# A minibinder against a winged helix-turn-helix regulator

The binder covers a largely helical surface of a winged helix-turn-helix transcriptional regulator from *Pseudalkalibacillus caeni*. An exposed tryptophan and several aliphatic side chains form a nonpolar patch there, bordered by charged residues on the neighbouring loops and helices. All structures and binding effects described here are computed, and none has been measured.

Target sequence: MEHIKLTLDVICGKWKWAILVTLYEETLRFGELKKRIPKIPHQSLIKQIKELEKDGLVHRQSYKAVPPEVEYSLTTYGRSVIGLLEEMAEWGYRHRNITREKISDFKKDQFSV

Starting binder, 72 residues: QRRARLLAFALGELYFRRNGKPHLAEAVADHEARLAPVYARLPPREAYEEAIQFVVDLQERDDAADDDDDDQ

Computed backbone of the complex, before any changes:
Amino acid sequence: MEHIKLTLDVICGKWKWAILVTLYEETLRFGELKKRIPKIPHQSLIKQIKELEKDGLVHRQSYKAVPPEVEYSLTTYGRSVIGLLEEMAEWGYRHRNITREKISDFKKDQFSV
Amino acid sequence: QRRARLLAFALGELYFRRNGKPHLAEAVADHEARLAPVYARLPPREAYEEAIQFVVDLQERDDAADDDDDDQ
Repeated sequence: MEHIKLTLDVICGKWKWAILVTLYEETLRFGELKKRIPKIPHQSLIKQIKELEKDGLVHRQSYKAVPPEVEYSLTTYGRSVIGLLEEMAEWGYRHRNITREKISDFKKDQFSV
Repeated sequence: QRRARLLAFALGELYFRRNGKPHLAEAVADHEARLAPVYARLPPREAYEEAIQFVVDLQERDDAADDDDDDQ
């Protein structure tokens, strides 16, 4: 229980969950990431993405371009944690669909009577 | 993908439970359960973006409520 709580403490912030979900799908520049998260203040994104980088969940890649380009992605460590949570969510989705089918059959029988 | 949408709702629910807002966590879960067929028909990127939008809107409404006259 305490170890699961430690995992959740790393990823549970007002904006951190949204940053992690978005980067789980795509590697993005700062401006693109900001556009994907509605209403996130500019300074909040800077602060929380730095915290995620410090925690080893997010990787910041600088490219030699004109103008210079910075991209963000999940590290292997970050992907392992988010991937685990994603599989748990997928399992719950499938489980609920099985339950809905049983409820639908039950209602059909009641109305047929 | 469908997985990112489900992950956004799951993490949004978890956020509210950890922040002492079980009624908002239930609202996220109820929204996802009722509207799952709608989200399943959206293009995957649009679906997870809409899921994020819903949770963020709840977070912002919750923040506005916390600014009510607690110190009055």

The binder's first and third helices lie on either side of target W17, while its second helix reaches target R96 and R100. Every change is made in the binder. Each trial modifies the best design so far, called the reference, and is compared with it. Changes carry forward only when a variant becomes the new reference.

## Trial 1

A33→S + R45→D + V55→L is predicted to bind far worse than the starting design. In the reference, the backbone of binder A33 hydrogen-bonds to target R100, R45 lies against target R36, and V55 touches target W17. Aspartate would seem a better neighbour for arginine, but the variant has no reliable pose in which to check this. The loss cannot be assigned to any one change.

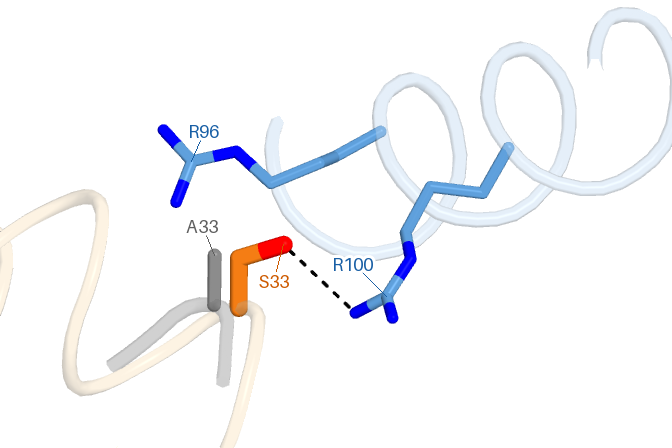
A33→S is shown with target R96 and R100; in the close-ups, the old side chain is gray, the new one orange and target residues blue. The close-ups each come from a single predicted structure, whose polar contacts are dashed; a bond that most other predictions lack is treated as absent in the text.

## Trial 2

With L6→V + L11→Y + Y15→S, predicted binding is greatly reduced. All three positions lie on helix 1, where L6 meets target Y93, L11 meets target W17, and Y15 covers target G13 and K14. The variant cannot be placed with confidence. Shrinking two side chains while enlarging the one between them may spoil the fit of the whole helix.

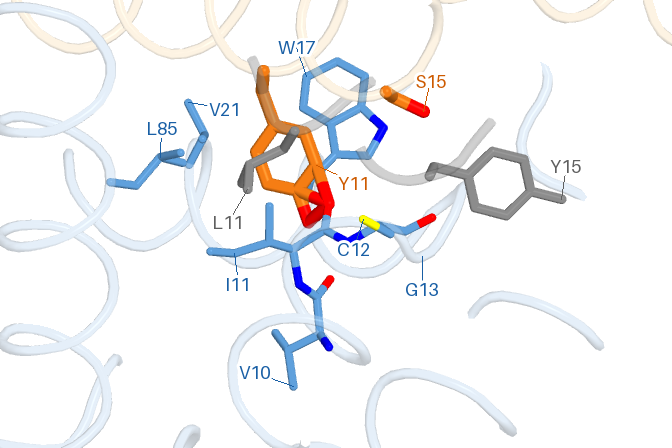
L11→Y and Y15→S are shown with target residues including C12, G13, W17 and L85.

## Trial 3

L6→R + Y48→I + Q53→A is predicted to bind better and becomes the reference. Binder R6 keeps the contact with target Y93 and adds a salt bridge to target E90. Arginine suits such a spot because its long stem can lie against a ring while its tip reaches an acid.

On helix 3, I48 still touches target E25 but lacks the tyrosine's hydrogen bond to target R36, and A53 only grazes target P38. The new salt bridge is a plausible source of the gain, though it is not tested alone.

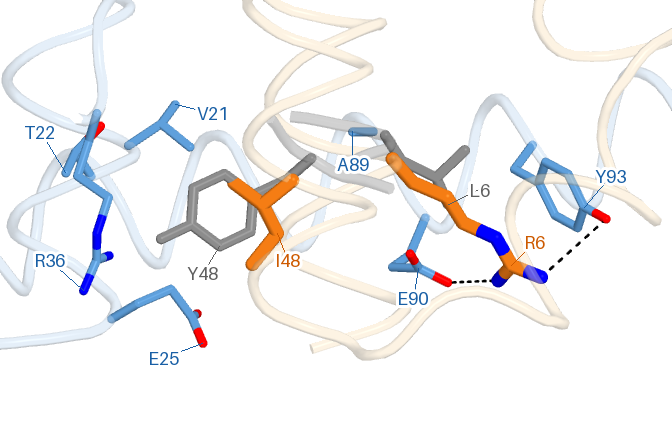
Y48→I and L6→R are shown with target residues including E25, R36, E90 and Y93.

## Trial 4

A4→D + L7→W scores far below the reference. On helix 1, binder A4 rests against target E25, whereas D4 finds no lasting partner, perhaps because the two acids repel. W7 spreads over target V21, Y24, I82 and E86 and hydrogen-bonds to the last, but loses the leucine's contact with target L85.

Nearby, binder R3 loses its salt bridges to target E86 and E87. The larger ring may gain its contacts at a neighbour's expense.

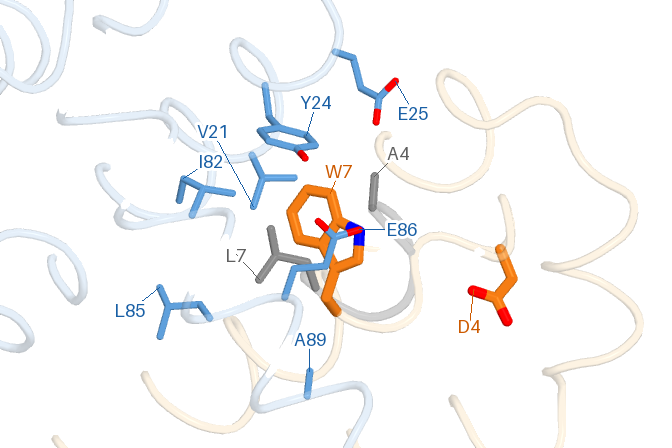
L7→W and A4→D are shown with target residues including V21, Y24, E25, I82 and E86.

## Trial 5

Predicted binding is reduced for Q1→S + L11→A + E32→L. At the binder's N terminus, S1 forms hydrogen bonds to target E25, which Q1 only brushed. Position 32 has no persistent contact before or after. A11 still meets target W17 but no longer reaches target L85, and binder R6 and L7 lose contact with target Y93 and V21, respectively. Thinner nonpolar packing could contribute, although the three effects cannot be separated.

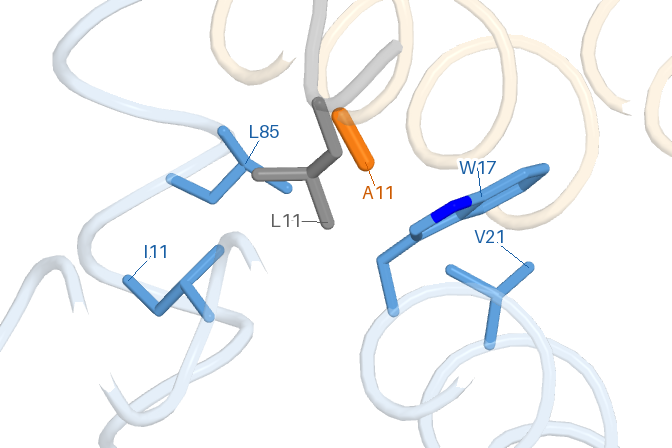
L11→A is shown with target I11, W17, V21 and L85.

## Trial 6

R18→A + E49→R + Q59→V is predicted to bind worse. Each change removes a polar link. On helix 1, A18 loses the salt bridge to target D9. On helix 3, R49 gives up the salt bridge to target R36, instead reaching the backbone of target K35 and touching target P38. V59 stays against target K14 but loses W17, and its side chain cannot hydrogen-bond to the K14 backbone as glutamine does. The new contacts apparently do not compensate.

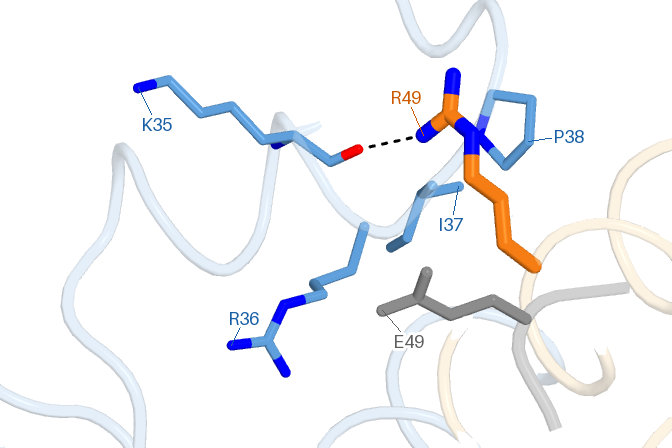
E49→R is shown with target K35, R36, I37 and P38.

## Trial 7

L11→A + A33→E leaves predicted binding essentially unchanged, and the reference stays. As in trial 5, binder A11 keeps target W17 and loses L85, which binder A10 now touches. On helix 2, E33 forms salt bridges with target R96 and R100, where alanine had no steady partner. Either these offset a packing loss or the smaller residue at 11 costs little. In both cases, alanine there is tolerable in this combination.

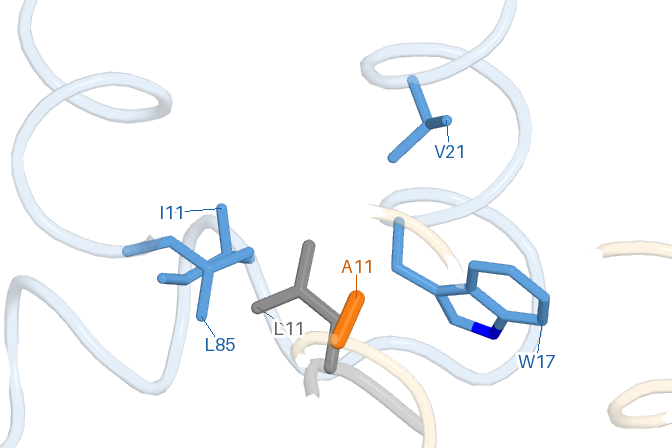
L11→A is shown with target I11, W17, V21 and L85.

## Trial 8

R6→L + A51→P + Q59→A scores far below the reference and yields no dependable pose. The changes remove the side chains that bond to target E90 and to the backbone of target K14. Binder A51 has no regular target contact, but it sits within helix 3, where proline would remove a backbone hydrogen bond. A distorted helix is therefore one possible explanation.

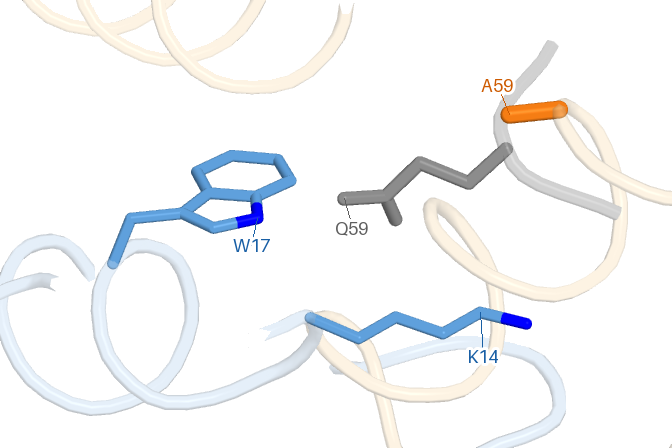
Q59→A is shown with target K14 and W17, with the variant laid onto the earlier design's pose.

## Trial 9

For R3→Y + I52→L + D57→Q, predicted binding is sharply reduced. On helix 1, Y3 still touches target E86 but cannot make the arginine's salt bridges to target E86 and E87. On helix 3, Q57 loses the salt bridge to target K39, while L52 keeps target W17 and adds A18. Since packing at 52 survives, neutralizing two well-paired charges is the more apparent liability.

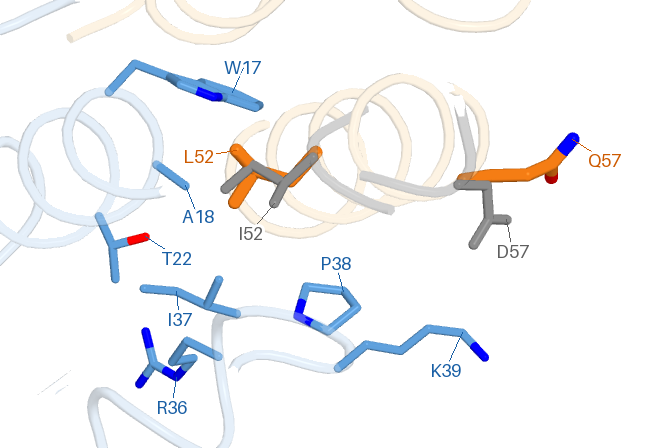
I52→L and D57→Q are shown with target residues including W17, A18 and K39.

## Trial 10

A4→K + Y15→E + A33→W scores about level with the reference and is not kept. Binder K4 lies against target Y24 as well as E25. E15 loses the tyrosine's contact with target K14, but hydrogen-bonds to the backbone of target G13 and touches W17. W33 rests on target R100.

Meanwhile, binder I48 and Q59 lose packing contacts, so gains and losses may cancel. Position 15 does not strictly need an aromatic ring.

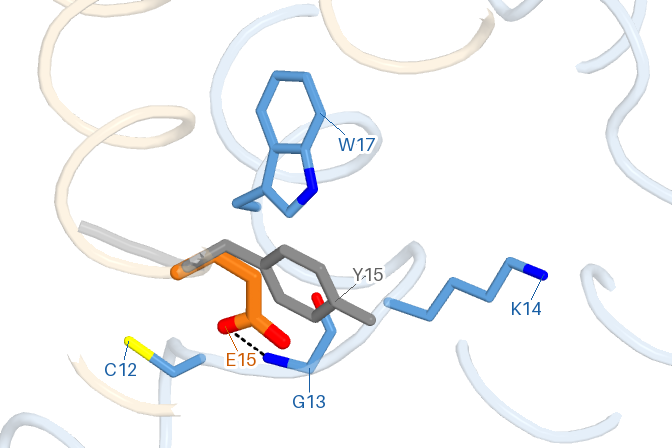
Y15→E is shown with target C12, G13, K14 and W17.

## Trial 11

R6→L + I52→Y is predicted to bind much worse, and its placement on the target is uncertain. Leucine at 6 cannot form the salt bridge to target E90, but the starting design has that same leucine and retains an interface. Suspicion therefore falls more on binder position 52, where tyrosine may be too large for the space beside target W17.

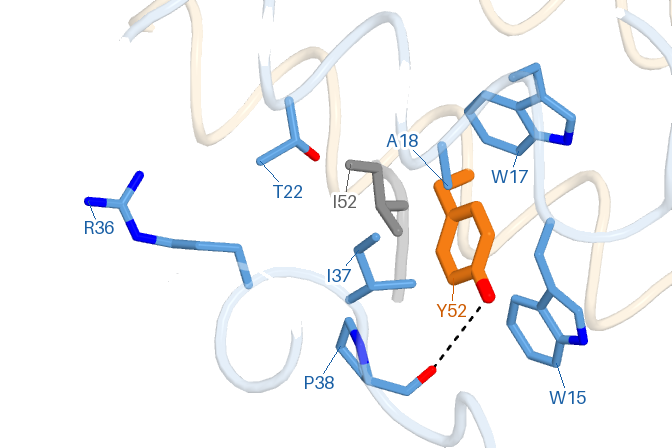
I52→Y is shown with target residues including W15, W17, A18 and P38.

## Trial 12

With E13→R + A29→L, predicted binding is improved, and the variant becomes the reference. On helix 2, A29 only skims target R96, whereas L29 packs against target Y93, giving the ring a nonpolar partner. On helix 1, R13 lightly touches target A89, where glutamate had no stable contact.

Binder R6 now loses target E90 and Y93, while R3 loses target E87 and gains a hydrogen bond to target Y24. The leucine offers the clearest direct explanation, but the altered charge at 13 may also help.

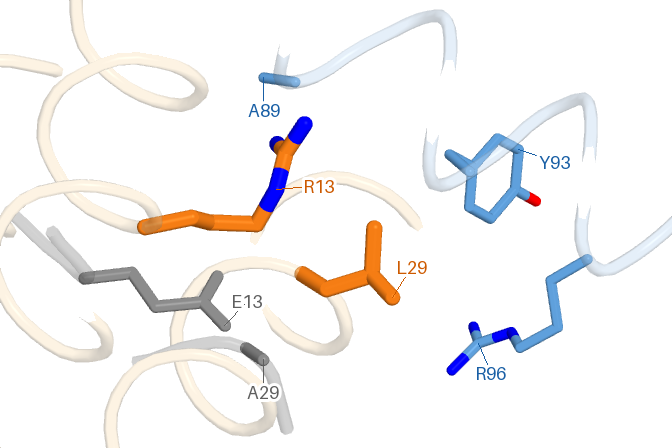
A29→L and E13→R are shown with target A89, Y93 and R96.

## Trial 13

A8→S + I52→Y scores far below the new reference, with no trustworthy pose. Binder A8 sits at the edge of contact with target W17 and V21, a nonpolar setting that may not suit a hydroxyl. Tyrosine at 52 has now accompanied a large loss with two different partner changes. This strengthens the inference that it crowds target W17.

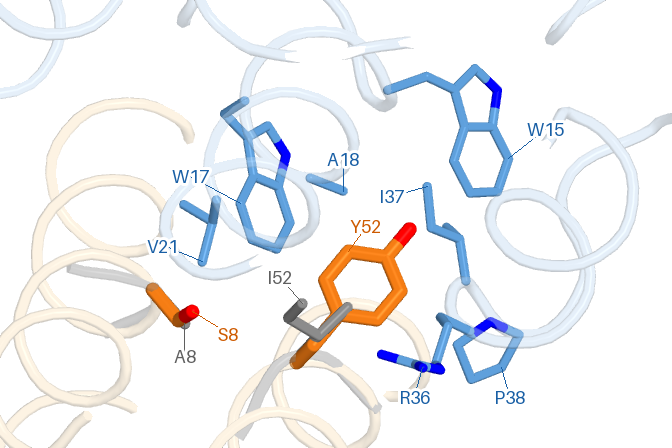
I52→Y and A8→S are shown with target residues including W17, A18 and V21, with the variant laid onto the earlier design's pose.

## Trial 14

Predicted binding is about unchanged by E49→D + E60→G, so the reference is retained. Both positions are on helix 3. The shorter D49 preserves the packing and salt bridge with target R36. G60 loses its salt bridge to target K14 at little apparent cost, possibly because binder D63 also pairs with that lysine.

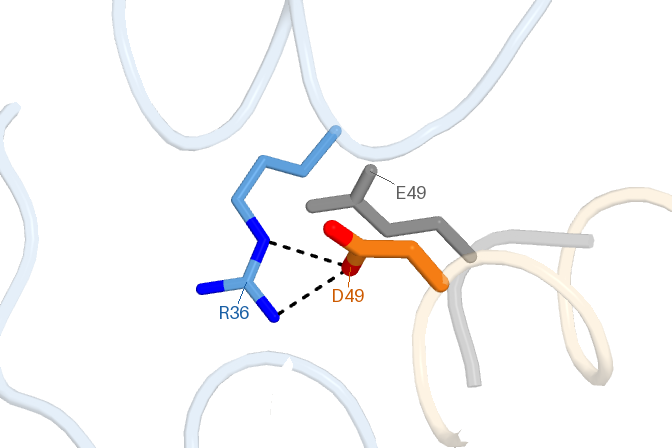
E49→D is shown with target R36.

## Trial 15

A4→M + R13→K + E60→R is predicted to bind far worse. The binder shifts on the target, and M4 lies against target V21, Y24 and I82 instead of E25. Binder Q1 and R3 lose their hydrogen bonds to target E25 and Y24, and K13 has no steady partner.

R60 trades the salt bridge with target K14 for a position close to the like-charged target K39. Given the tolerance of glycine in trial 14, repulsion or the shift is a likelier cause than the missing bridge alone.

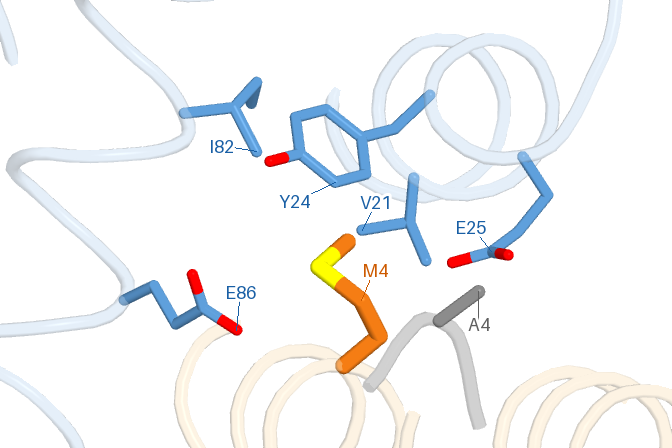
A4→M is shown with target V21, Y24, E25, I82 and E86.

## Trial 16

A10→L + V56→F + Q59→N greatly reduces predicted binding. Binder L10 packs against target E86 and A89, where alanine scarcely reached A89. F56 extends well beyond the valine's contact with target W15, reaching K14, W17, A18, I37 and P38. The shorter N59 loses the hydrogen bond to the target K14 backbone.

Binder I52 also leaves target W17, and D57 and E60 lose their salt bridges. The phenyl ring may disturb helix 3 despite its own broad contact.

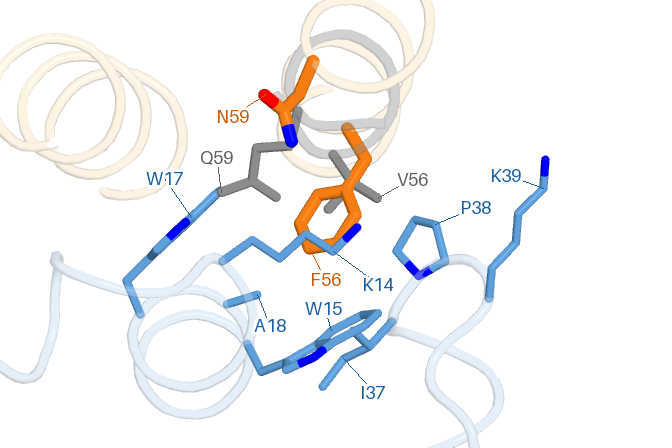
V56→F and Q59→N are shown with target residues including K14, W15, W17, I37 and P38.

## Trial 17

A8→Y + Y15→W + Q59→L scores far below the reference, and no convincing pose emerges. In the reference, binder A8 faces target W17 and V21, Y15 covers target C12 to K14, and Q59 bonds to the target K14 backbone. Two larger rings may overfill the interface, while leucine cannot supply that hydrogen bond. Their individual effects remain unresolved.

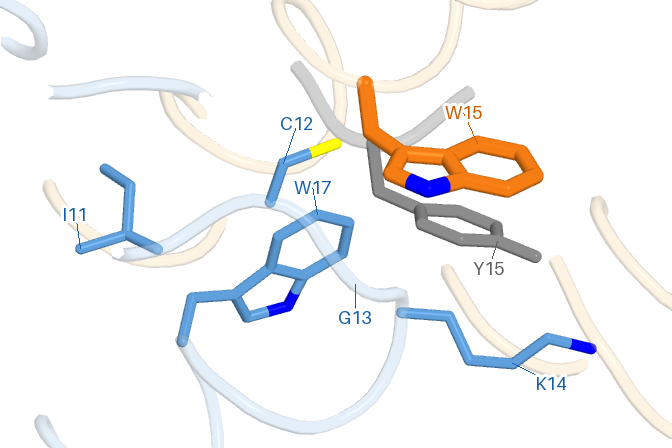
Y15→W is shown with target I11, C12, G13, K14 and W17.

## The resulting design

The best design overall is that of trial 12, carrying L6→R + E13→R + A29→L + Y48→I + Q53→A. It is predicted to bind far better than the starting design, and its interface is modelled with confidence.

Final binder: QRRARRLAFALGRLYFRRNGKPHLAEAVLDHEARLAPVYARLPPREAIEEAIAFVVDLQERDDAADDDDDDQ

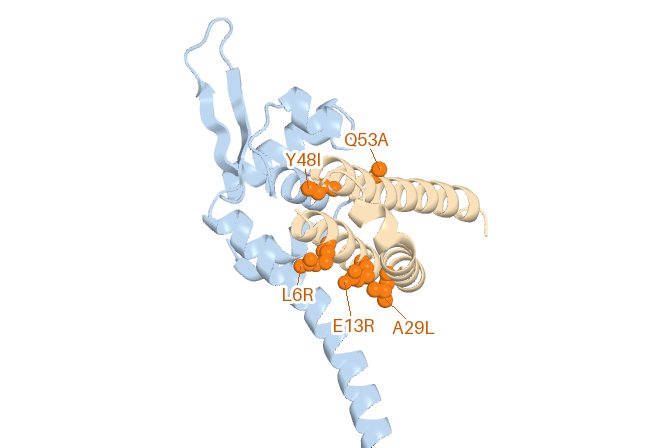
The final complex is shown with the target in pale blue, the binder in pale orange and side chains that differ from the start as orange spheres.

## What this target asks of a binder

The predictions favor moderately sized aliphatic side chains on the nonpolar patch. Binder L11, I52 and V55 surround target W17, and V56 meets target W15. L7 and L14 extend the packing to target I82, L85 and A89, while L29 covers target Y93. Binder Y15 covers target C12 to K14, although glutamate is tolerated there in one combination.

Around this patch, the predictions favor matched polar partners: arginine at binder position 3 for target Y24 and E86, an acid of either length at 49 for target R36, and acids at 57 and 63 for target K39 and K14. Binder Q59 hydrogen-bonds to the target K14 backbone, and every variant replacing it scores below its reference. The acid at 60 appears dispensable.

The predictions disfavor variants with large rings at binder positions 7, 8, 52 or 56, proline within helix 3, or charges that clash with nearby target residues. Because changes are always combined, these preferences are inferences, and the case against tyrosine at 52 is among the better supported. Added contacts appear unhelpful when neighbouring residues lose their own partners.